# Fitting a minibinder to a histidine phosphatase

A site lined with arginines and histidines poses an awkward chemical problem: its polar groups are already well served by water, and a binder has to replace whatever water it displaces. Here such a cluster is flanked by prolines, exposed aromatic rings and a few acidic side chains. The target is a histidine phosphatase family protein from a Planctomycetota bacterium, and the binder is a 73-residue minibinder. All structures and outcomes here are model predictions, not experimental measurements.

Target sequence: MPTIYLIRHAEPLPPHIWDGSDADRPLSQRGLQQARWMGEHLRRLRVSDFRTASHLRCRQTAEAIADALGMQPTIDPQLHISQSFLIPEVQGTMVWVAHSNNIPGAIHQLGVPGYRCGHASAWKLDFAPDGKLVQSTYIEPEVSP

Starting binder: QPIVVEVDTIDASKEEVEKQIENQIQLAKSLGTGVKNDSYPYEKNGKSVKLVDISFTDKNGREIIFRELFILR

Predicted structure:
């Protein structure tokens, strides 16, 4: 059935210890573990649409998922930290990596009752053939704090 | 005890800060009532930063805070 996974990037280094551009702030070691966990969680999916925002923390999260899927993501400017995006008519299985700045708004537009958006979390949204939302599932990576 | 949702840190111009705050206010208004915007500017490690809390009461009476840190350009 049509499904989209909206994934927040994994845990980055804290802002106060990073002195480069924020766009280039990388994942922490725990963030890398979170991203690998999510990649393993998704590894058996046949994904038809795989996208990421352009900030390094999103790209690194997507890279770990890409390794598990055997598929490369496309960078989509609509997923950028400063943008709001809408979820399109979902076809096949889609995986989008983005930010806590925009994922809660996107799922709210579909009436999803929640605002949780942890590092490397996923909102799995399942749709009926007529395009109605059937189920929403919140997934958190199972790694130590 | 409020539920704090940490929104991603943005390296941002003044214009981008204003846009993101407005986006979060609109989201909060759609999720609940009593929306408040509190801003706390400070310096850390030689950088100008702004902590912004957008708080509201959700439909179940829980206090929610969307907390975002801006690194000001």
């Amino acid at each position: 059935m049509p499904t989209i996974y909206l994934i927040r990037h994994a845990e980055p280094l804290p802002p106060h210890i990073w002195d480069g551009s924020d766009a280039d702030r990388p994942l922490s070691q725990r963030g890398l573990q979170q991203a690998r966990w999510m990649g393993e969680h998704l590894r058996r999916l046949r994904v038809s649409d795989f996208r990421t925002a352009s900030h390094l923390r999103c790209r690194q999260t997507a890279e770990a998922i890409a390794d598990a899927l055997g598929m490369q993501p496309t960078i989509d400017p609509q997923l950028h930290i400063s943008q709001s995006f809408l979820i399109p008519e979902v076809q096949g299985t889609m995986v989008w990596v983005a930010h806590s700045n925009n994922i809660p708004g996107a799922i709210h537009q579909l009436g999803v009752p929640g605002y949780r958006c942890g590092h490397a979390s996923a909102w799995k949204l399942d749709f009926a053939p007529d395009g109605k939302l059937v189920q929403s599932t919140y997934i958190e990576p199972e790694v130590s704090p | 005890q409020p539920i704090v949702v940490e929104v991603d840190t943005i390296d941002a111009s003044k214009e981008e800060v204003e846009k993101q705050i407005e986006n979060q206010i609109q989201l909060a208004k759609s999720l609940g009532t009593g929306v408040k915007n509190d801003s706390y500017p400070y310096e850390k490690n030689g950088k100008s930063v702004k902590l912004v809390d957008i708080s509201f009461t959700d439909k179940n009476g829980r206090e929610i805070i969307f907390r975002e840190l801006f690194i000001l350009r």

In the starting model, the binder loop carrying D8 sits among the target's R8, H9, H99 and S100. The binder's helix lies against target H108, while its strands reach target Y115 on one flank and target P15 and H16 on the other. Each trial makes one swap in the current lead, the best binder so far, and is compared with it.

## The flanks around H108, H16 and Y115

Trial 1 is S30L: a predicted weaker binder. On the binder's helix, S30 both touches target H108 and hydrogen-bonds to it. Leucine keeps the touch but has no hydroxyl, and the side chain of binder D8 also loses its bond to target S100. I infer that extra nonpolar surface is poor compensation for a polar partner to this histidine. The serine stays.

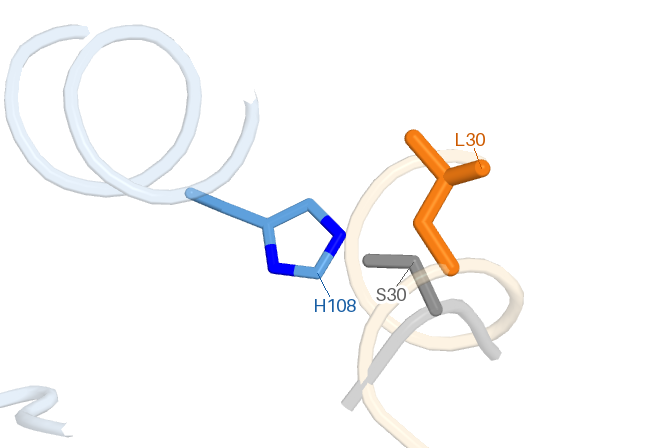
S30L beside target H108, with the old side chain in gray, the new one in orange and target residues in blue. Dashes in these pictures mark polar contacts in a single prediction; the text follows the consensus of the predictions, so the two can differ.

In trial 2, predicted affinity after K44H is essentially unchanged. This strand position rests against target H16 as either lysine or histidine, so a ring seems to offer nothing over a flexible chain. The current lead keeps K44.

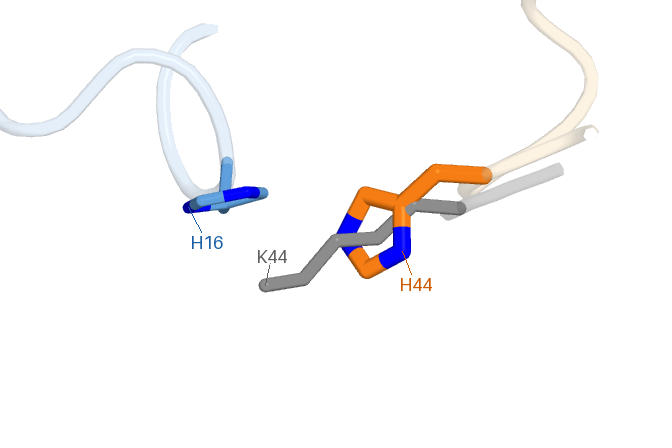
K44H with target H16.

V49F, in trial 3, is expected to improve binding. Valine on this binder strand makes no lasting contact, whereas phenylalanine reaches target H16, probably giving the imidazole a broad surface to lie against. Binder Y42 also gains a hydrogen bond to that histidine, and binder I71 meets target P15. The bond from binder D8 to target S100 disappears here too, so losing it need not be decisive. V49F is carried forward.

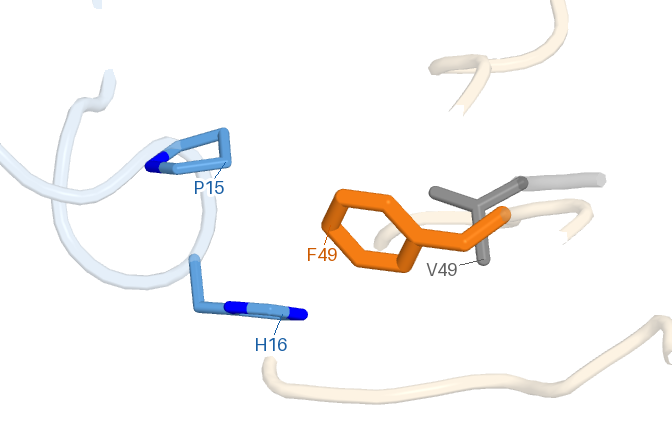
V49F with target P15 and H16.

Trial 4 is I64Q: no real change in predicted binding. Binder I64, on a strand, lies against target Y115. Glutamine keeps that contact and adds a hydrogen bond, while binder I71 slips off target P15. The new bond may only repay the cost of taking an amide out of water. The swap is not kept.

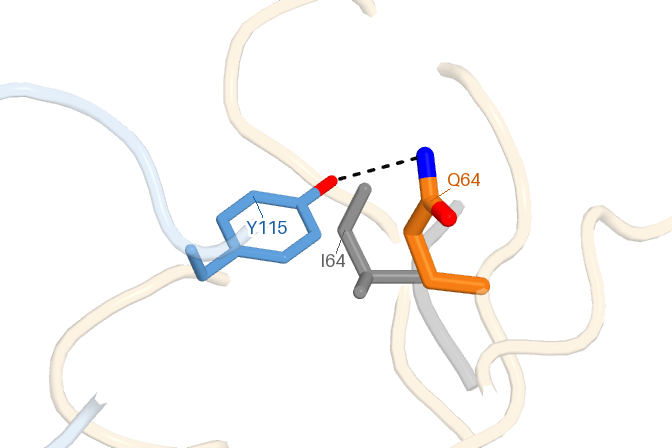
I64Q with target Y115.

In trial 5, predicted affinity after L27A is reduced. From the binder's helix, L27 covers target G105 and H108, which alanine is too short to reach. Binder S30 lets go of H108 as well, and binder Y42 loses its bond to target H16, although binder F49 picks up target P15. The leucine probably seats this helix against the target's, and it stays.

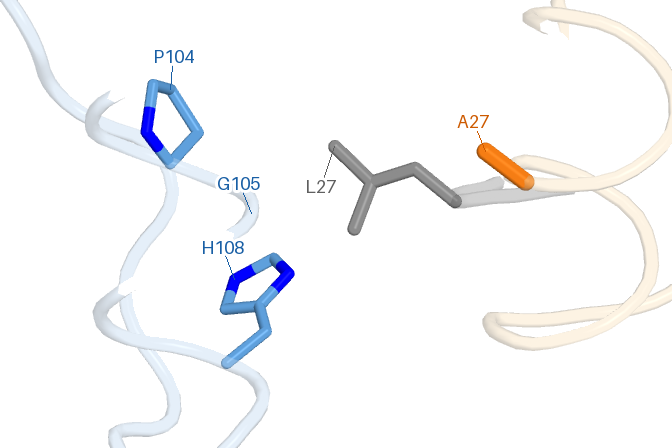
L27A with target P104, G105 and H108.

I3V, in trial 6, is expected to leave binding much as it is. Binder I3, on the first strand, only grazes target Y115, and valine falls short of it. Binder S30 and I71 lose some packing elsewhere, to little effect. The isoleucine's extra carbon seems to contribute little, and the current lead stands.

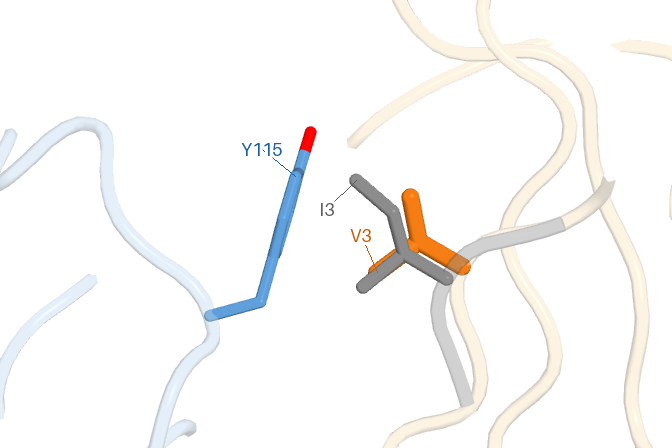
I3V with target Y115.

## The polar centre and its borders

Trial 7 is E68R: no appreciable change in modelled binding. Binder E68, on a strand, hydrogen-bonds to target N101, while arginine simply leans on it. Binder I71 again leaves target P15. With both the charge reversed and the bond gone at no clear cost, this position looks permissive. The swap is set aside.

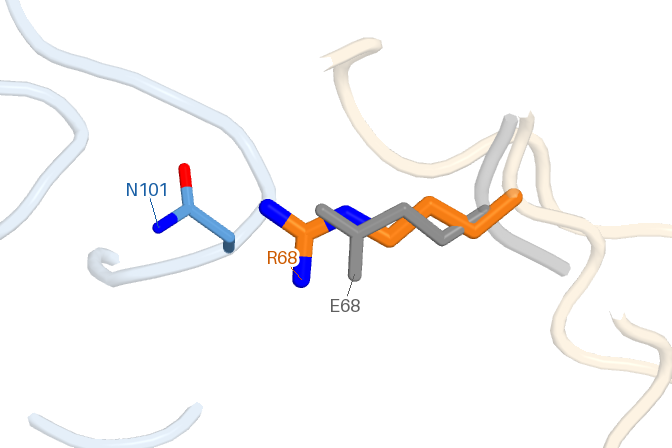
E68R with target N101.

In trial 8, predicted affinity after K44E is effectively unchanged. Glutamate rests against target H16 just as lysine and histidine do. That contact appears indifferent to charge, and the binder retains K44.

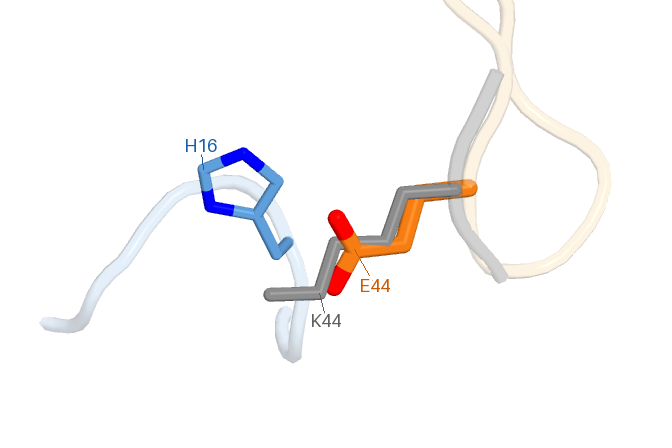
K44E with target H16.

D8Q, in trial 9, is expected to weaken binding. In the current lead, this loop aspartate forms salt bridges with target R8 and R57, hydrogen-bonds to H9 and H99 and touches I81, while its backbone binds S100 and N101. Glutamine holds only H9 and the backbone bond to S100, and binder E68 loses target N101. A compact carboxylate is a natural partner for arginines and histidines. Glutamine is both neutral and longer, so charge and fit may each matter. D8 stays.

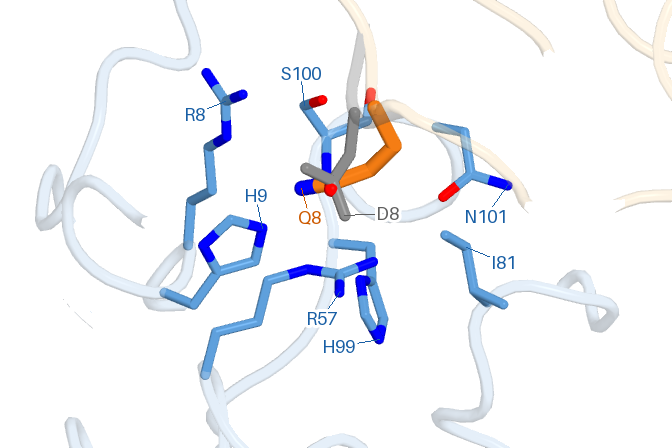
D8Q among target R8, H9, R57, I81, H99, S100 and N101.

Trial 10 is F49R: a poorer binder in the model. Phenylalanine lies against target H16, but arginine settles on nothing. Binder Y42 and K44 lose H16 too, and binder D11 parts from target D22. Since valine also fails to engage, length alone seems insufficient here, and a flat nonpolar ring looks the better fit. F49 is retained.

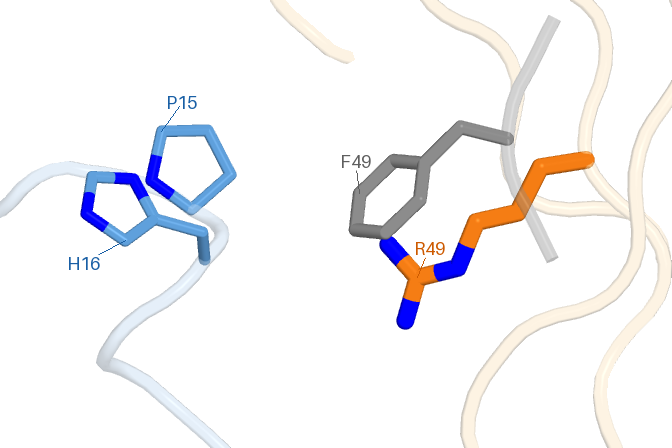
F49R with target P15 and H16.

In trial 11, predicted affinity after I3E is improved. Like isoleucine, glutamate only brushes target Y115, but it also comes near target R116. Binder D8 regains its side-chain bond to target S100, and binder L69 replaces I71 against target P15. Attraction to the arginine would fit valine's lack of effect, but no salt bridge appears, so the contacts explain the gain only weakly. I3E joins the current lead.

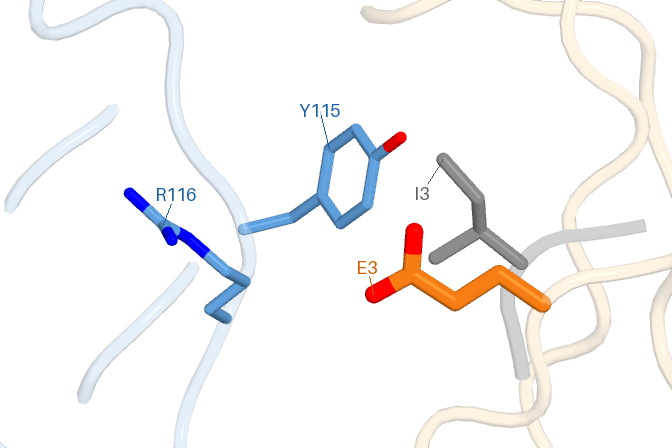
I3E with target Y115 and R116.

I10R, in trial 12, is expected to leave binding largely as is. Just past the binder's D8 loop, I10 touches target I81, and arginine does the same, presumably through its aliphatic stem. Binder L69 drifts off target P15 without evident penalty. The isoleucine remains.

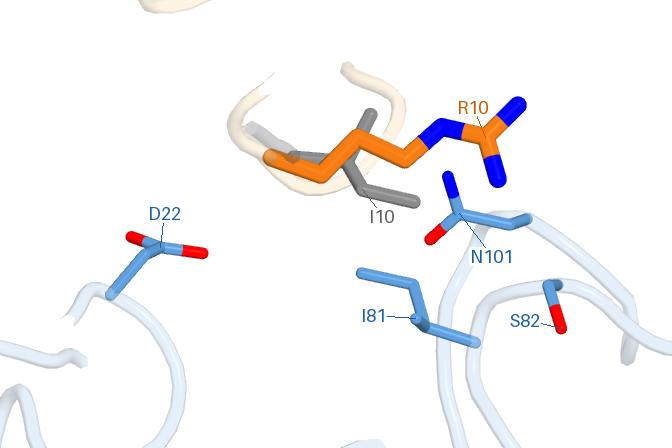
I10R with target D22, I81, S82 and N101.

Trial 13 is E6S: a predicted weaker binder. Binder E6, on the first strand, forms a salt bridge with target R8 and a backbone hydrogen bond to target S100. Serine keeps only the backbone bond, and binder L69 again leaves target P15. That last change is harmless in the previous trial, so the missing charge pair is the likelier cause. E6 stays.

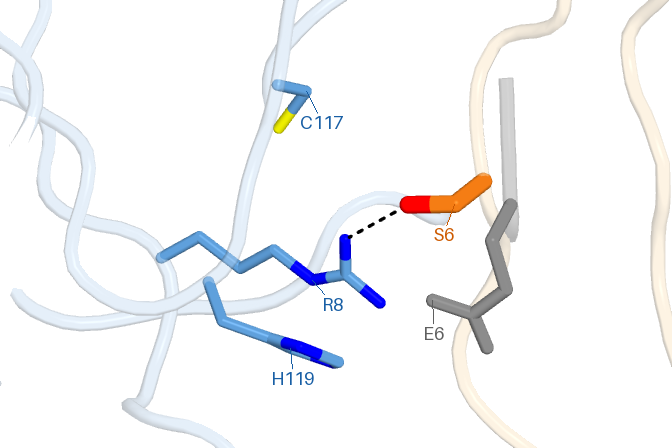
E6S with target R8, C117 and H119.

## The rim at W18 and D19

In trial 14, predicted affinity after K47F is sharply reduced. Binder K47, on the same strand as F49, hydrogen-bonds to the backbone of target W18. Phenylalanine cannot do this and instead puts its ring against target D19, a poor match for a carboxylate. Binder D8 gains contact with target I81, but binder E6 loses its salt bridge to target R8, hinting at a disturbance that reaches the centre. The swap is dropped.

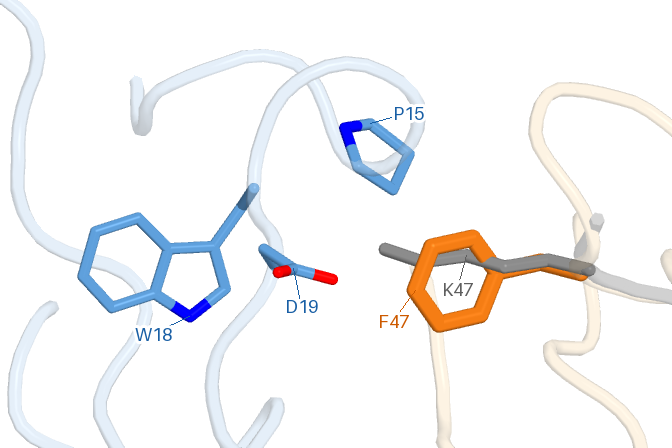
K47F with target P15, W18 and D19.

K47L, in trial 15, is expected to weaken binding greatly. Leucine also gives up the bond to target W18, making only glancing contact with it and with P15. Binder D8 trades its salt bridge with target R8 for one with R57 and loses its side-chain bond to S100. An aromatic and an aliphatic replacement both fare badly, which suggests that lysine's charged, hydrogen-bonding tip is what suits this rim. The current lead keeps K47.

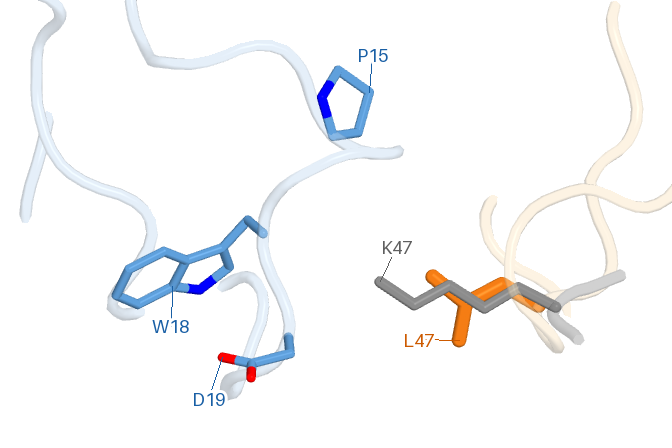
K47L with target P15, W18 and D19.

## The patch around Y115

Trial 16 is V5M: a much better binder by prediction. Binder V5, on the first strand, touches target Y115, and the longer, flexible methionine spans both Y115 and R116. I read this as fuller coverage of the tyrosine ring and the neighbouring arginine. The other flank shifts too: binder N45 and K47 close against target H16 and binder F49 reaches target P15, while binder D11 and L69 lose their contacts. Some of the gain may therefore come from the whole binder sitting better. V5M is carried forward.

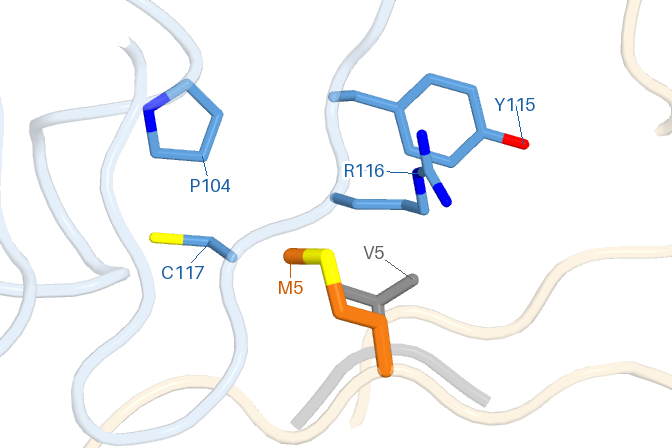
V5M with target P104, Y115, R116 and C117.

In trial 17, predicted affinity after L31V is practically unchanged. Binder L31, on the helix, lies against target Y115, and the smaller valine still reaches it. Binder E6 gains a hydrogen bond to target H119 and binder D58 moves against Y115, with no net benefit. Either aliphatic side chain seems adequate, and the leucine stays.

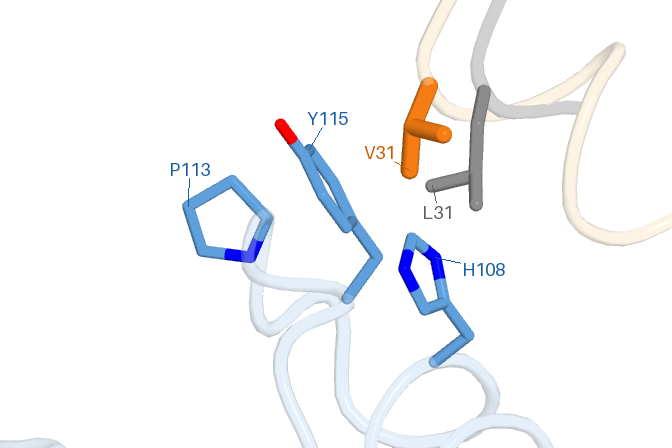
L31V with target H108, P113 and Y115.

## What this target wants

The best design overall carries I3E, V5M and V49F. It is predicted to bind far better than the starting design, and its interface is modelled with confidence.

Final binder: QPEVMEVDTIDASKEEVEKQIENQIQLAKSLGTGVKNDSYPYEKNGKSFKLVDISFTDKNGREIIFRELFILR

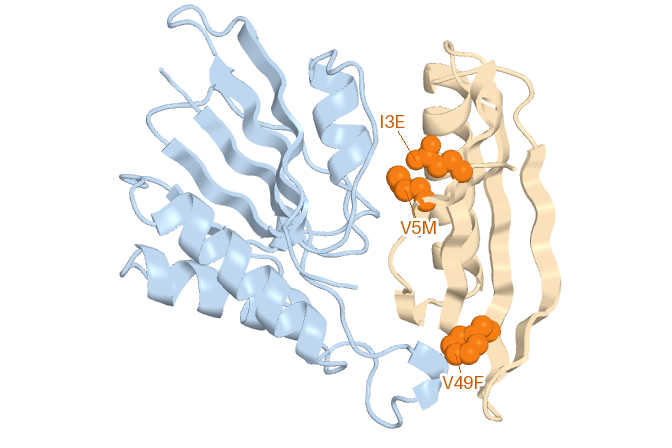
The final complex, with the target in pale blue, the binder in pale orange and the side chains that differ from the start as orange spheres.

At the centre, the predictions favor acidic side chains at binder positions 6 and 8. In the final model, E6 pairs with target R8, while D8 hydrogen-bonds to target H9 and H99. The aspartate's salt bridges vary between models, but neutral replacements at both positions lower predicted affinity. An acid is also favored at binder position 3, for less certain reasons.

On the flanks, the predictions favor nonpolar side chains with enough reach: methionine at binder position 5 across target Y115 and R116, phenylalanine at 49 against target P15 and H16, and leucine at 27 against target P104 and H108. They also favor polar partners in specific places, namely serine at binder position 30 for target H108 and lysine at 47, which ends up in a salt bridge with target D19.

Binder positions 10, 31, 44, 64 and 68 tolerate the swaps tried, so a contact alone does not mark a position as critical. The changes to avoid, by these predictions, are neutralizing the central acids, trimming L27, putting arginine in place of F49, and making S30 or, above all, K47 hydrophobic.